The binder covers a patch of the phage ABA sandwich domain-containing protein from Enterobacterales where a loop rich in isoleucine and valine runs between helices, with glutamates around its edges. The binder is a nanobody, and each chain is numbered sequentially, not by an antibody scheme. Every structure and outcome here is computed; none is measured.

Target sequence: MKLKTSELTGLALDYAVAIAQRWEIVIITEYSPSTDWEQCGQLIEKYIDDLTHMAFRGDHWVANCRAVLVDDFSIFKTQTGDTPQIAICRAVVAAQSGDEVDIPDELLEGV

Starting nanobody: QVQLQESGGGLVQAGGSLRLSCAASGRTISNYIVGWFRQAPGKEREFVAAINPSGGSTYDADSVKGRFAISRDNAKNTVYLQMNSLKPEDTAVYYCAAKDGKDNYLLIRAIDYWGQGTQVTVSS

Predicted starting complex, target first:
């Protein structure tokens, strides 16, 4: 099922992050970067250019991730989330996989 | 339809080794992700190890990393779990699991086929 990256949460978001990183197998019970700081922190160092807490304007987080294009031209993908982990994960997915992703139906039972 | 049969379990002293086998029948599982799960009494079934269809990528739970090694022989339609440096905490029923390799994930509720399990008991 195709879903908007900006709306991903839970298992769907965790799966999308792993696929964005080109993983060959995602062990769903072992990979949860959208809720686990240790796993999310590894994404920050590798992918995230900027992370901002918007505490005064609705208390949300904004993350920016560089998408590398041909000829050394780069663009940035901006995503938001209610937690820093959600914003970070969405930004990685947007930069690596785009603004829509295909999620197996079995992973949508919490969406 | 696929039937999975585990073998190779038993009683072993701490520090010992066992090799589990998961033989598939009915059809080839060469296009399947295969995993090993275990369940101790009173606990939830937990992930142990997984291997991709080609056998080129393996994944291990942190609790068994460096001690257990999953492998497969697609010509024999069989998957193995080599278990070394066994601890009493490894005592459990071990289950083989197969999931269609079309999607790159392993999730307990989405497993296509389960084996019946083999008991491993590690004495202290």
């Amino acid at each position: 099922m195709k879903l908007k990256t900006s709306e991903l949460t839970g298992l769907a978001l965790d799966y999308a992050v792993a696929i964005a990183q080109r993983w060959e197998i995602v062990i769903i019970t072992e990979y949860s970067p959208s809720t686990d700081w240790e796993q999310c922190g590894q994404l920050i160092e590798k992918y995230i250019d900027d992370l901002t807490h918007m505490a005064f304007r609705g208390d949300h987080w904004v993350a920016n991730c560089r998408a590398v294009l041909v000829d050394d031209f780069s663009i940035f993908k901006t995503q938001t989330g209610d937690t820093p982990q959600i914003a970070i994960c969405r930004a990685v997915v947007a930069a690596q996989s785009g603004d829509e992703v295909d999620i197996p139906d079995e992973l949508l039972e919490g969406v | 339809q696929v039937q999975l049969q585990e073998s190779g379990g038993g009683l072993v002293q701490a520090g010992g080794s066992l090799r589990l086998s998961c033989a598939a029948s009915g059809r080839t599982i060469s296009n399947y992700i295969v995993g090993w799960f275990r369940q101790a009494p009173g606990k939830e079934r937990e992930f142990v190890a997984a291997i991709n269809p080609s056998g080129g990528s393996t994944y291990d739970a942190d609790s068994v990393k460096g001690r257990f090694a999953i492998s497969r022989d697609n010509a024999k339609n069989t998957v193995y779990l080599q278990m070394n440096s066994l601890k009493p905490e490894d005592t459990a029923v071990y289950y083989c699991a197969a999931k269609d390799g079309k999607d790159n994930y392993l999730l307990i509720r989405a497993i296509d086929y389960w084996g019946q399990g083999t008991q491993v008991t590690v004495s202290s």

At the outset, the nanobody's CDR3 loop pairs its backbone with target Val26 and Ile28, while CDR2 meets target Glu24 and Ile25. Ile33 in CDR1 also touches target Ile25, and framework Phe47 lies against target Ile27 and Glu30. Each mutant is made from the incumbent, the best design so far, and compared with it. Residues belong to the binder unless marked as the target's.

What does Asn104→Ser in CDR3 do? Predicted binding is about the same, and the starting design stays. Asparagine rests against target Glu24, whereas serine hydrogen-bonds to that residue's backbone. Both keep the main-chain bond to target Val26, which may matter more than either side chain.

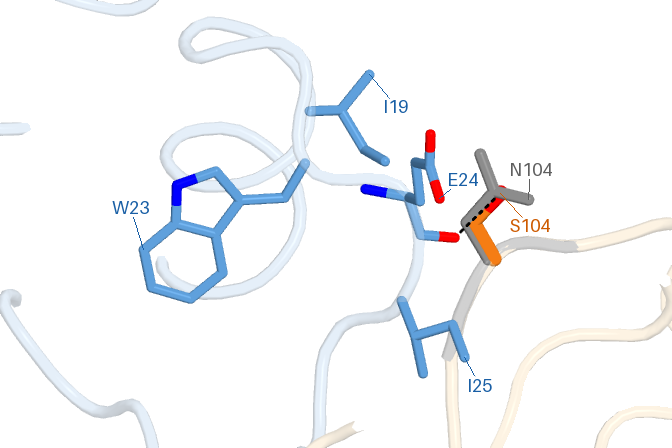
Asn104→Ser beside target Trp23, Glu24 and Ile25, with the old side chain gray, the new one orange and the target blue. Here and below, any dashes link polar atoms that lie close in one sampled model; some don't hold up in repeat predictions, and the text doesn't count them.

How do Asn52→Phe and Ser57→Tyr in CDR2 fare with Tyr105→Asn in CDR3? The mutant ranks worse and is set aside. Asn52 and Ser57 normally hydrogen-bond to target Glu24, while Tyr105 sits among target Tyr15, Val26, Ile28, Pro104 and Leu107 and bonds to target Glu106. The mutant cannot be placed reliably, so crowding in CDR2 and loss of the ring's packing are only possible explanations.

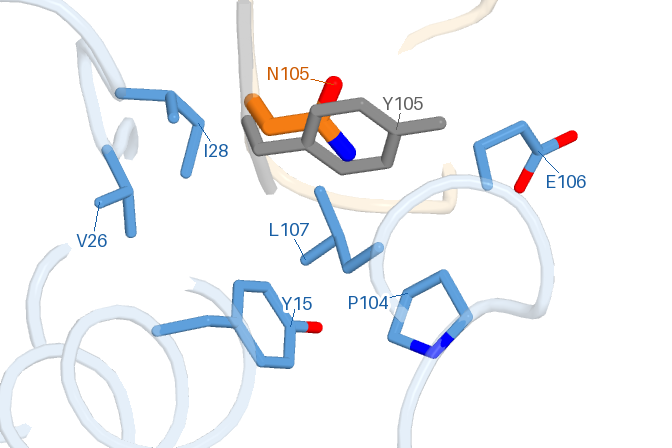
Tyr105→Asn, laid onto the incumbent's pose, among target Tyr15, Ile28 and Pro104.

What follows from Tyr59→Trp in CDR2? Predicted binding is far stronger, and this mutant becomes the incumbent. Tyrosine touches target Ile25, but tryptophan spreads across target Glu24, Ile25 and Ile27, and its larger ring probably covers the hydrophobic loop more fully. Elsewhere, Asn104 gains packing and a hydrogen bond with target Tyr15, Asn52 loses touch with target Ile25, and Asp103 leaves target Pro104 and the like-charged target Glu106.

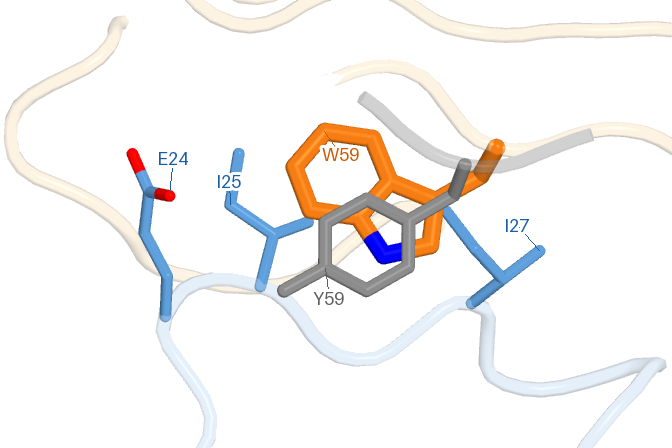
Tyr59→Trp with target Glu24, Ile25 and Ile27.

Do Leu106→Ile and Ala110→Leu in CDR3 help or hurt? They are predicted to impair binding greatly, and neither is kept. Leu106 pairs its backbone with target Val26 and Ile28 and leans on target Ile27, while Ala110 touches target Glu106. No dependable pose emerges, but isoleucine's branching near the backbone could disturb that fit, or leucine could be too large at 110.

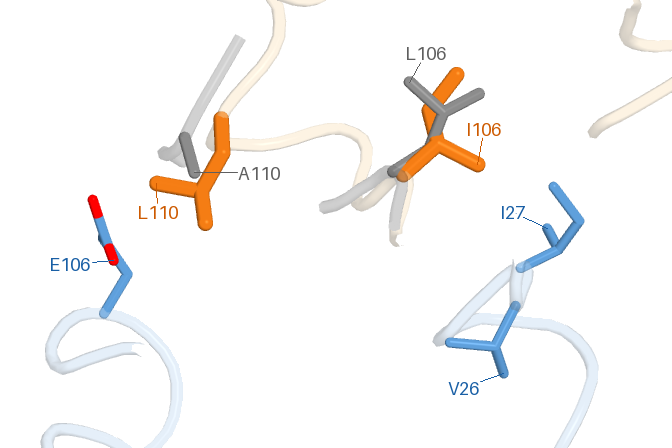
Leu106→Ile and Ala110→Leu near target Val26, Ile27 and Glu106.

What about Ala50→Leu in CDR2 with Tyr105→Phe and Ala110→Gly in CDR3? This mutant comes out far behind in the prediction. In the incumbent, Ala50 only grazes target Ile27, while Tyr105's hydroxyl and Ala110's methyl meet target Glu106. The changes add bulk at the first site and trim the others, but the new contacts are uncertain and no single change can be blamed.

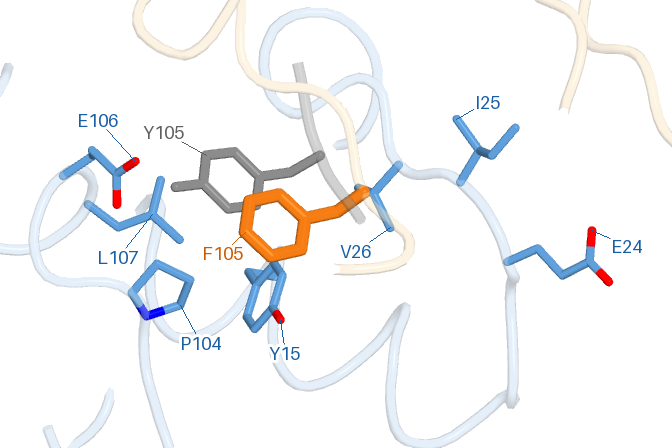
Tyr105→Phe among target Tyr15, Pro104 and Glu106.

Where do Asn52→Ile, Ser57→Lys and Tyr105→Asn leave the design? It ranks far worse, so the incumbent stands. Isoleucine's side chain cannot replace Asn52's hydrogen bond to target Glu24, and asparagine offers little of Tyr105's packing surface. Lysine might in principle pair with that glutamate in place of Ser57, but there is no trustworthy structure to show it.

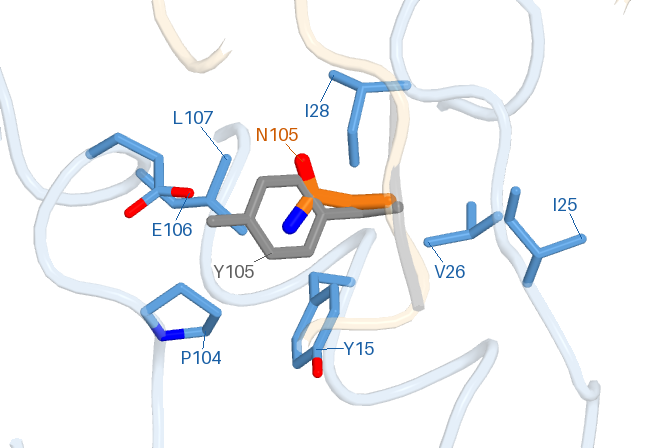
Tyr105→Asn with target Tyr15, Val26, Ile28 and Pro104.

How does the prediction respond to Asn52→Phe with the CDR3 changes Asn104→Glu and Leu107→Pro? The modelled interaction gets much weaker, and the changes are dropped. Asn52 and Asn104 hydrogen-bond to target Glu24 and Tyr15 respectively, and Leu107 covers target Ile28. The mutant's position is unresolved, though proline could distort the neighbouring paired backbone and glutamate adds negative charge near an acidic surface.

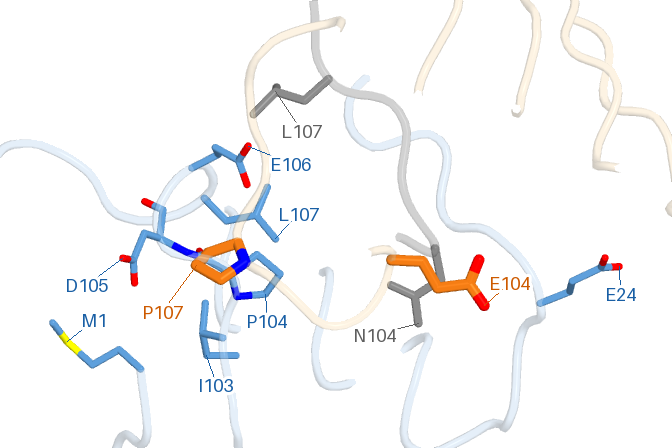
Asn104→Glu and Leu107→Pro, overlaid on the incumbent's pose, with target Glu24, Pro104 and Glu106.

What happens with Asn104→Gly and Leu106→Asn? Predicted binding is far weaker, and the incumbent holds. Both positions belong to the CDR3 stretch that pairs with target Val26. Glycine removes the side chain that meets target Tyr15, and asparagine puts a polar amide where leucine touches target Ile27. Losing that hydrophobic contact is a plausible cause, though the model settles on no clear arrangement.

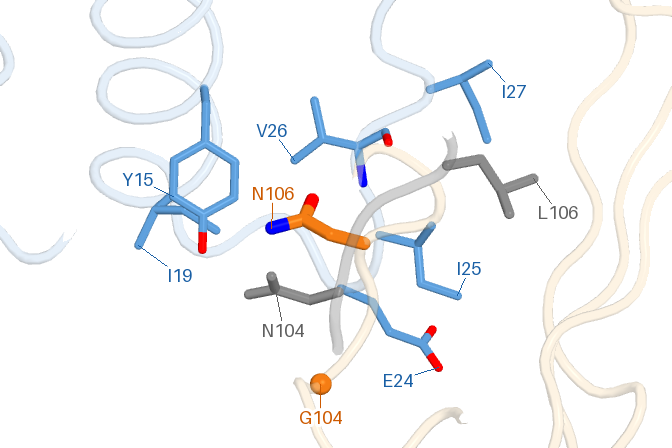
Asn104→Gly and Leu106→Asn, placed on the incumbent's pose, near target Tyr15, Val26 and Ile27.

How do Leu106→Ala and Arg109→Gln in CDR3 compare with the incumbent? The pair ranks far worse and is discarded. Alanine lacks leucine's reach toward target Ile27, and the shorter, neutral glutamine may miss Arg109's hydrogen bond to the backbone of target Glu106. Both ideas rest on the old contacts, since the new ones cannot be assigned.

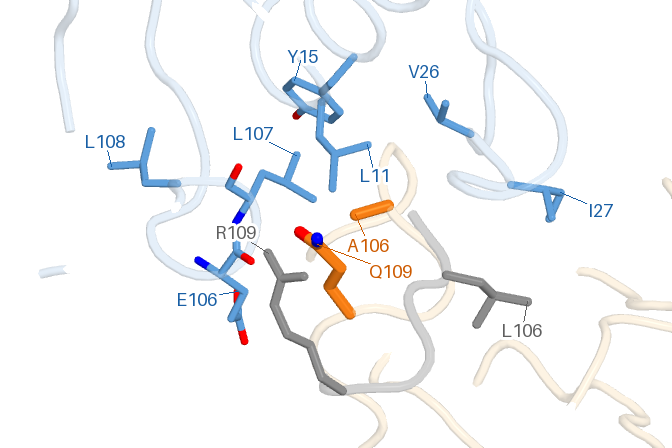
Leu106→Ala and Arg109→Gln, laid onto the incumbent's pose, with target Ile27 and Glu106.

What comes of Trp59→Tyr together with Gly101→Ser and Arg109→Ser in CDR3? The mutant falls far behind in the prediction, so tryptophan stays. Tyrosine keeps target Ile25 but gives up target Glu24 and Ile27. Ser109 loses the bond to target Glu106, and position 101 has no lasting contact either way. Asn104 trades target Tyr15 for target Glu24, and Asp103 returns toward target Glu106. Given the earlier single change at 59, the smaller ring probably explains much of the loss.

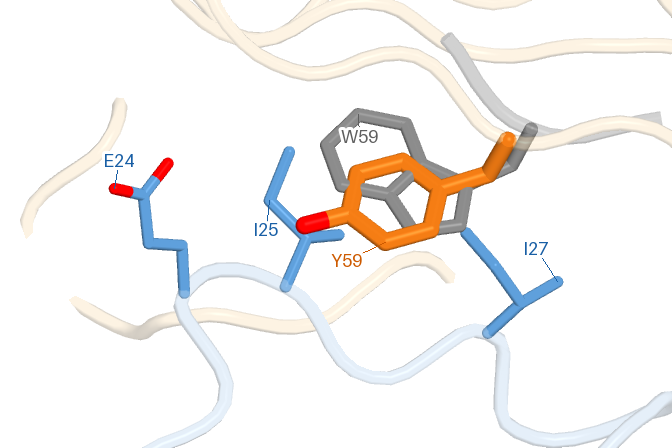
Trp59→Tyr beside target Glu24, Ile25 and Ile27.

Which way do Asn52→Tyr and Ala110→Lys move the design? The modelled interaction gets far weaker, and neither change survives. Small residues that meet target Glu24 and Glu106 give way to large ones. Although lysine's charge complements glutamate, there may be too little room at either site; without a reliable pose, that remains a guess.

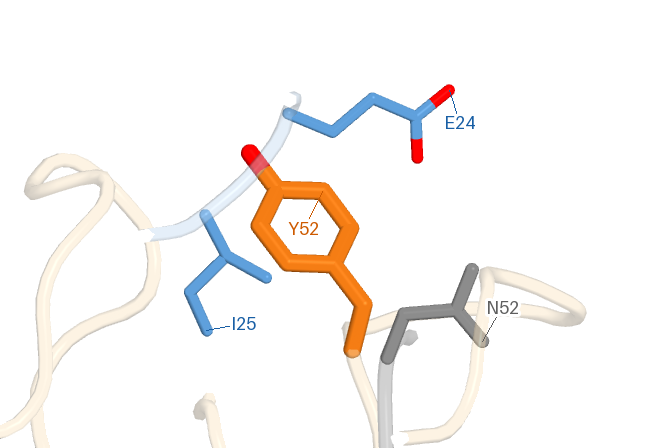
Asn52→Tyr next to target Glu24 and Ile25.

What is the effect of Ile33→Val in CDR1 with Lys99→Arg and Arg109→Tyr in CDR3? Together they are predicted to impair binding severely, leaving the incumbent in place. Valine shortens the side chain touching target Ile25, arginine enlarges one that just brushes target Glu106, and tyrosine removes the charged group bonded to that glutamate's backbone. The resulting complex is too uncertain to separate these effects.

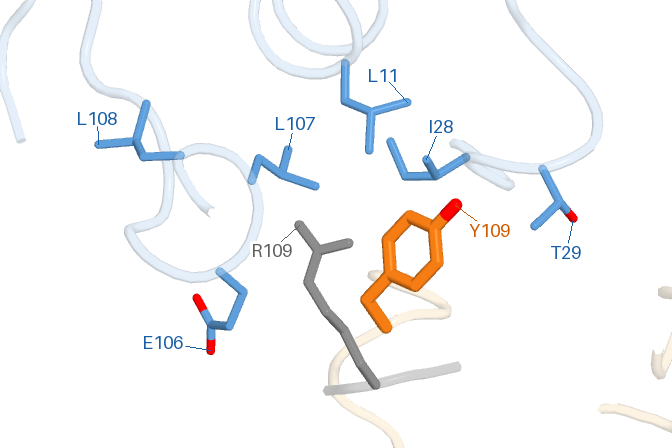
Arg109→Tyr near target Leu11, Ile28 and Glu106.

How do Tyr105→Arg and Leu107→Lys fare? They rank far worse and are not carried forward. Both original residues lie against target Ile28, and Tyr105 also meets target Tyr15 and Pro104. No firm placement is found for the mutant, but charged side chains probably suit this largely nonpolar patch poorly, even on an acidic protein.

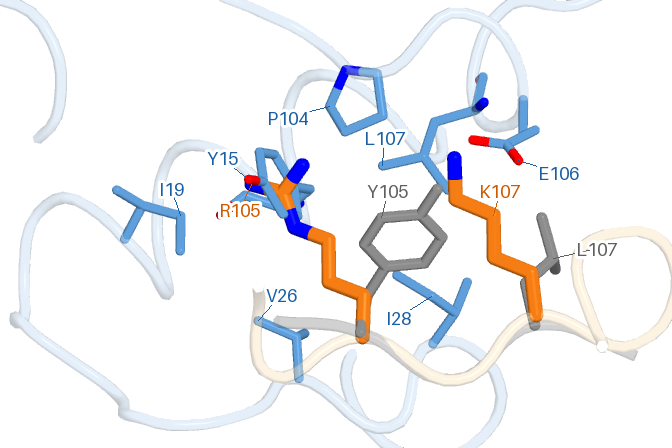
Tyr105→Arg and Leu107→Lys, overlaid on the incumbent's pose, with target Tyr15, Ile28 and Pro104.

What do Asn52→Tyr, Asn104→Phe and Leu106→Ile produce? Predicted binding is much weaker, and the incumbent remains. Rings replace the small amides that hydrogen-bond to target Glu24 and Tyr15, and the side chain on target Ile27 changes shape. Crowding along the target loop is conceivable, but the mutant's contacts are unknown.

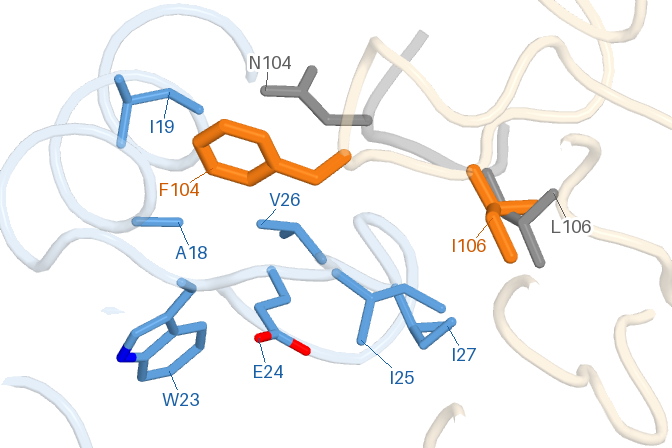
Asn104→Phe and Leu106→Ile beside target Ile19, Val26 and Ile27.

Where does Asn52→Tyr with Tyr105→Leu rank? It comes out far behind in the prediction and is dropped. Leucine is hydrophobic but lacks the flat ring that fits among target Tyr15, Ile28 and Pro104. Tyrosine at 52, displacing a partner of target Glu24, could equally be responsible, and no credible pose distinguishes them.

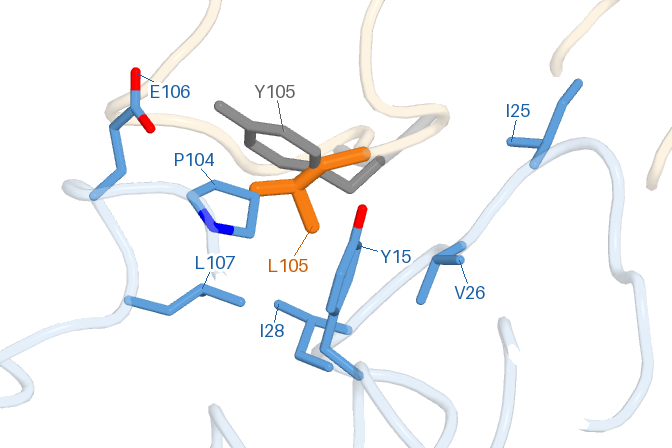
Tyr105→Leu among target Tyr15, Ile28 and Pro104.

What happens when Asn104→Gly is paired with Tyr105→Phe? The mutant comes out ahead in the prediction and becomes the incumbent. Glycine gives up asparagine's contacts with target Tyr15 but keeps the backbone bond to target Val26. Phenylalanine retains the ring's contacts, adds target Leu107, and rests against target Glu106 instead of hydrogen-bonding to it. Asp103 gains a backbone-mediated bond to target Tyr15 and touches target Pro104, though it nears the like charge of target Glu106, and Ser57 loses its bond to target Glu24.

Glycine's flexibility may let the ring settle more closely, but neither change is tested alone. Each appears earlier in a much poorer mutant, which suggests that the accompanying changes matter there.

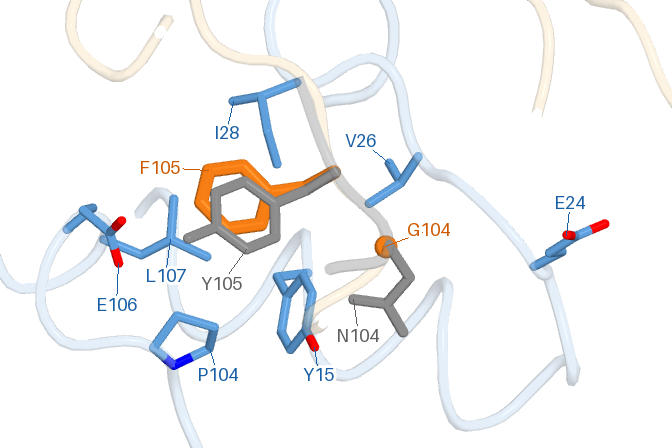
Asn104→Gly and Tyr105→Phe with target Tyr15, Val26, Pro104 and Leu107.

How does Ser57→Phe do alongside the CDR3 changes Asp103→Thr and Leu106→Arg? The modelled interaction gets far weaker, so the incumbent is unchanged. Ser57 now only skims target Glu24, and threonine would remove Asp103's negative charge near target Glu106. Any benefit may be outweighed by the added ring or by arginine beside the hydrophobic target Ile27, although the mutant's geometry is undetermined.

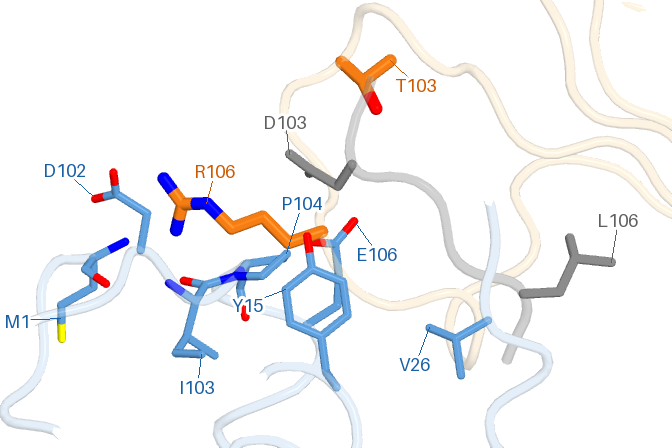
Asp103→Thr and Leu106→Arg, placed on the incumbent's pose, with target Tyr15, Val26 and Glu106.

What results from Asn52→Ser in CDR2 with Ile108→Glu and Ile111→Val in CDR3? The combination is predicted to improve binding, and all three changes are kept. Ser52 preserves asparagine's hydrogen bond and packing with target Glu24 and also touches target Ile25. Ser54 and Ser57 gain hydrogen bonds to that glutamate and Ala50 settles against target Ile27, while Arg109 loses packing and a salt bridge it has in the incumbent with target Glu109. Positions 108 and 111 make no persistent target contact before or after. The smaller serine may let CDR2 draw closer, but indirect effects of the other changes cannot be excluded.

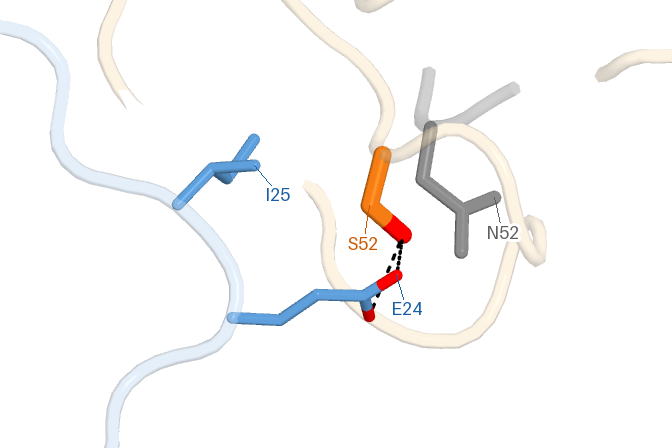
Asn52→Ser beside target Glu24 and Ile25.

This mutant is the best design overall, with predicted binding far stronger than at the start. It carries Asn52→Ser, Tyr59→Trp, Asn104→Gly, Tyr105→Phe, Ile108→Glu and Ile111→Val.

Final sequence: QVQLQESGGGLVQAGGSLRLSCAASGRTISNYIVGWFRQAPGKEREFVAAISPSGGSTWDADSVKGRFAISRDNAKNTVYLQMNSLKPEDTAVYYCAAKDGKDGFLLERAVDYWGQGTQVTVSS

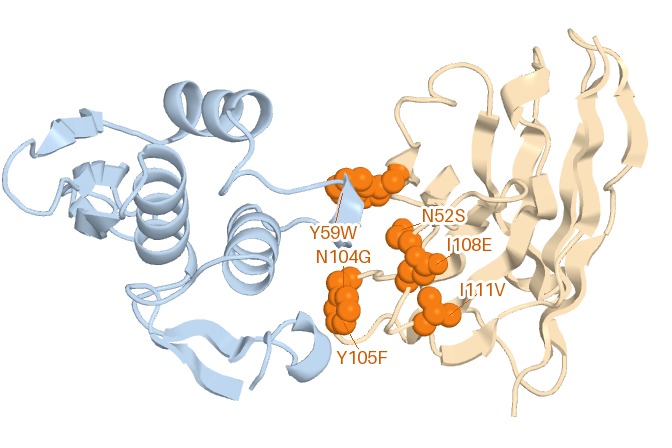
The final complex, with the target pale blue, the binder pale orange and the side chains that differ from the start as orange spheres.

The predictions favor a binder that covers the target's Ile25 to Ile28 stretch with hydrophobic side chains while pairing with its backbone through positions 104 and 106. Tryptophan at 59 has the clearest support, and in the final model it extends from target Trp23 to Tyr31. Ile33, Phe47, Ala50, Leu106 and Leu107 complete the cover. Also favored are an aromatic ring at 105 among target Tyr15, Ile28 and Pro104, a small residue at 104, and small hydrogen-bond donors at 52, 54 and 57 around target Glu24. Target Glu106 is met by Ala110 and a salt bridge from Lys99.

The predictions disfavor bulky residues at 52 or 110, loss of the ring at 105, and replacement of Leu106, Leu107 or Arg109. Those warnings all come from mutants with several changes, so they apply more firmly to the combinations than to any one position.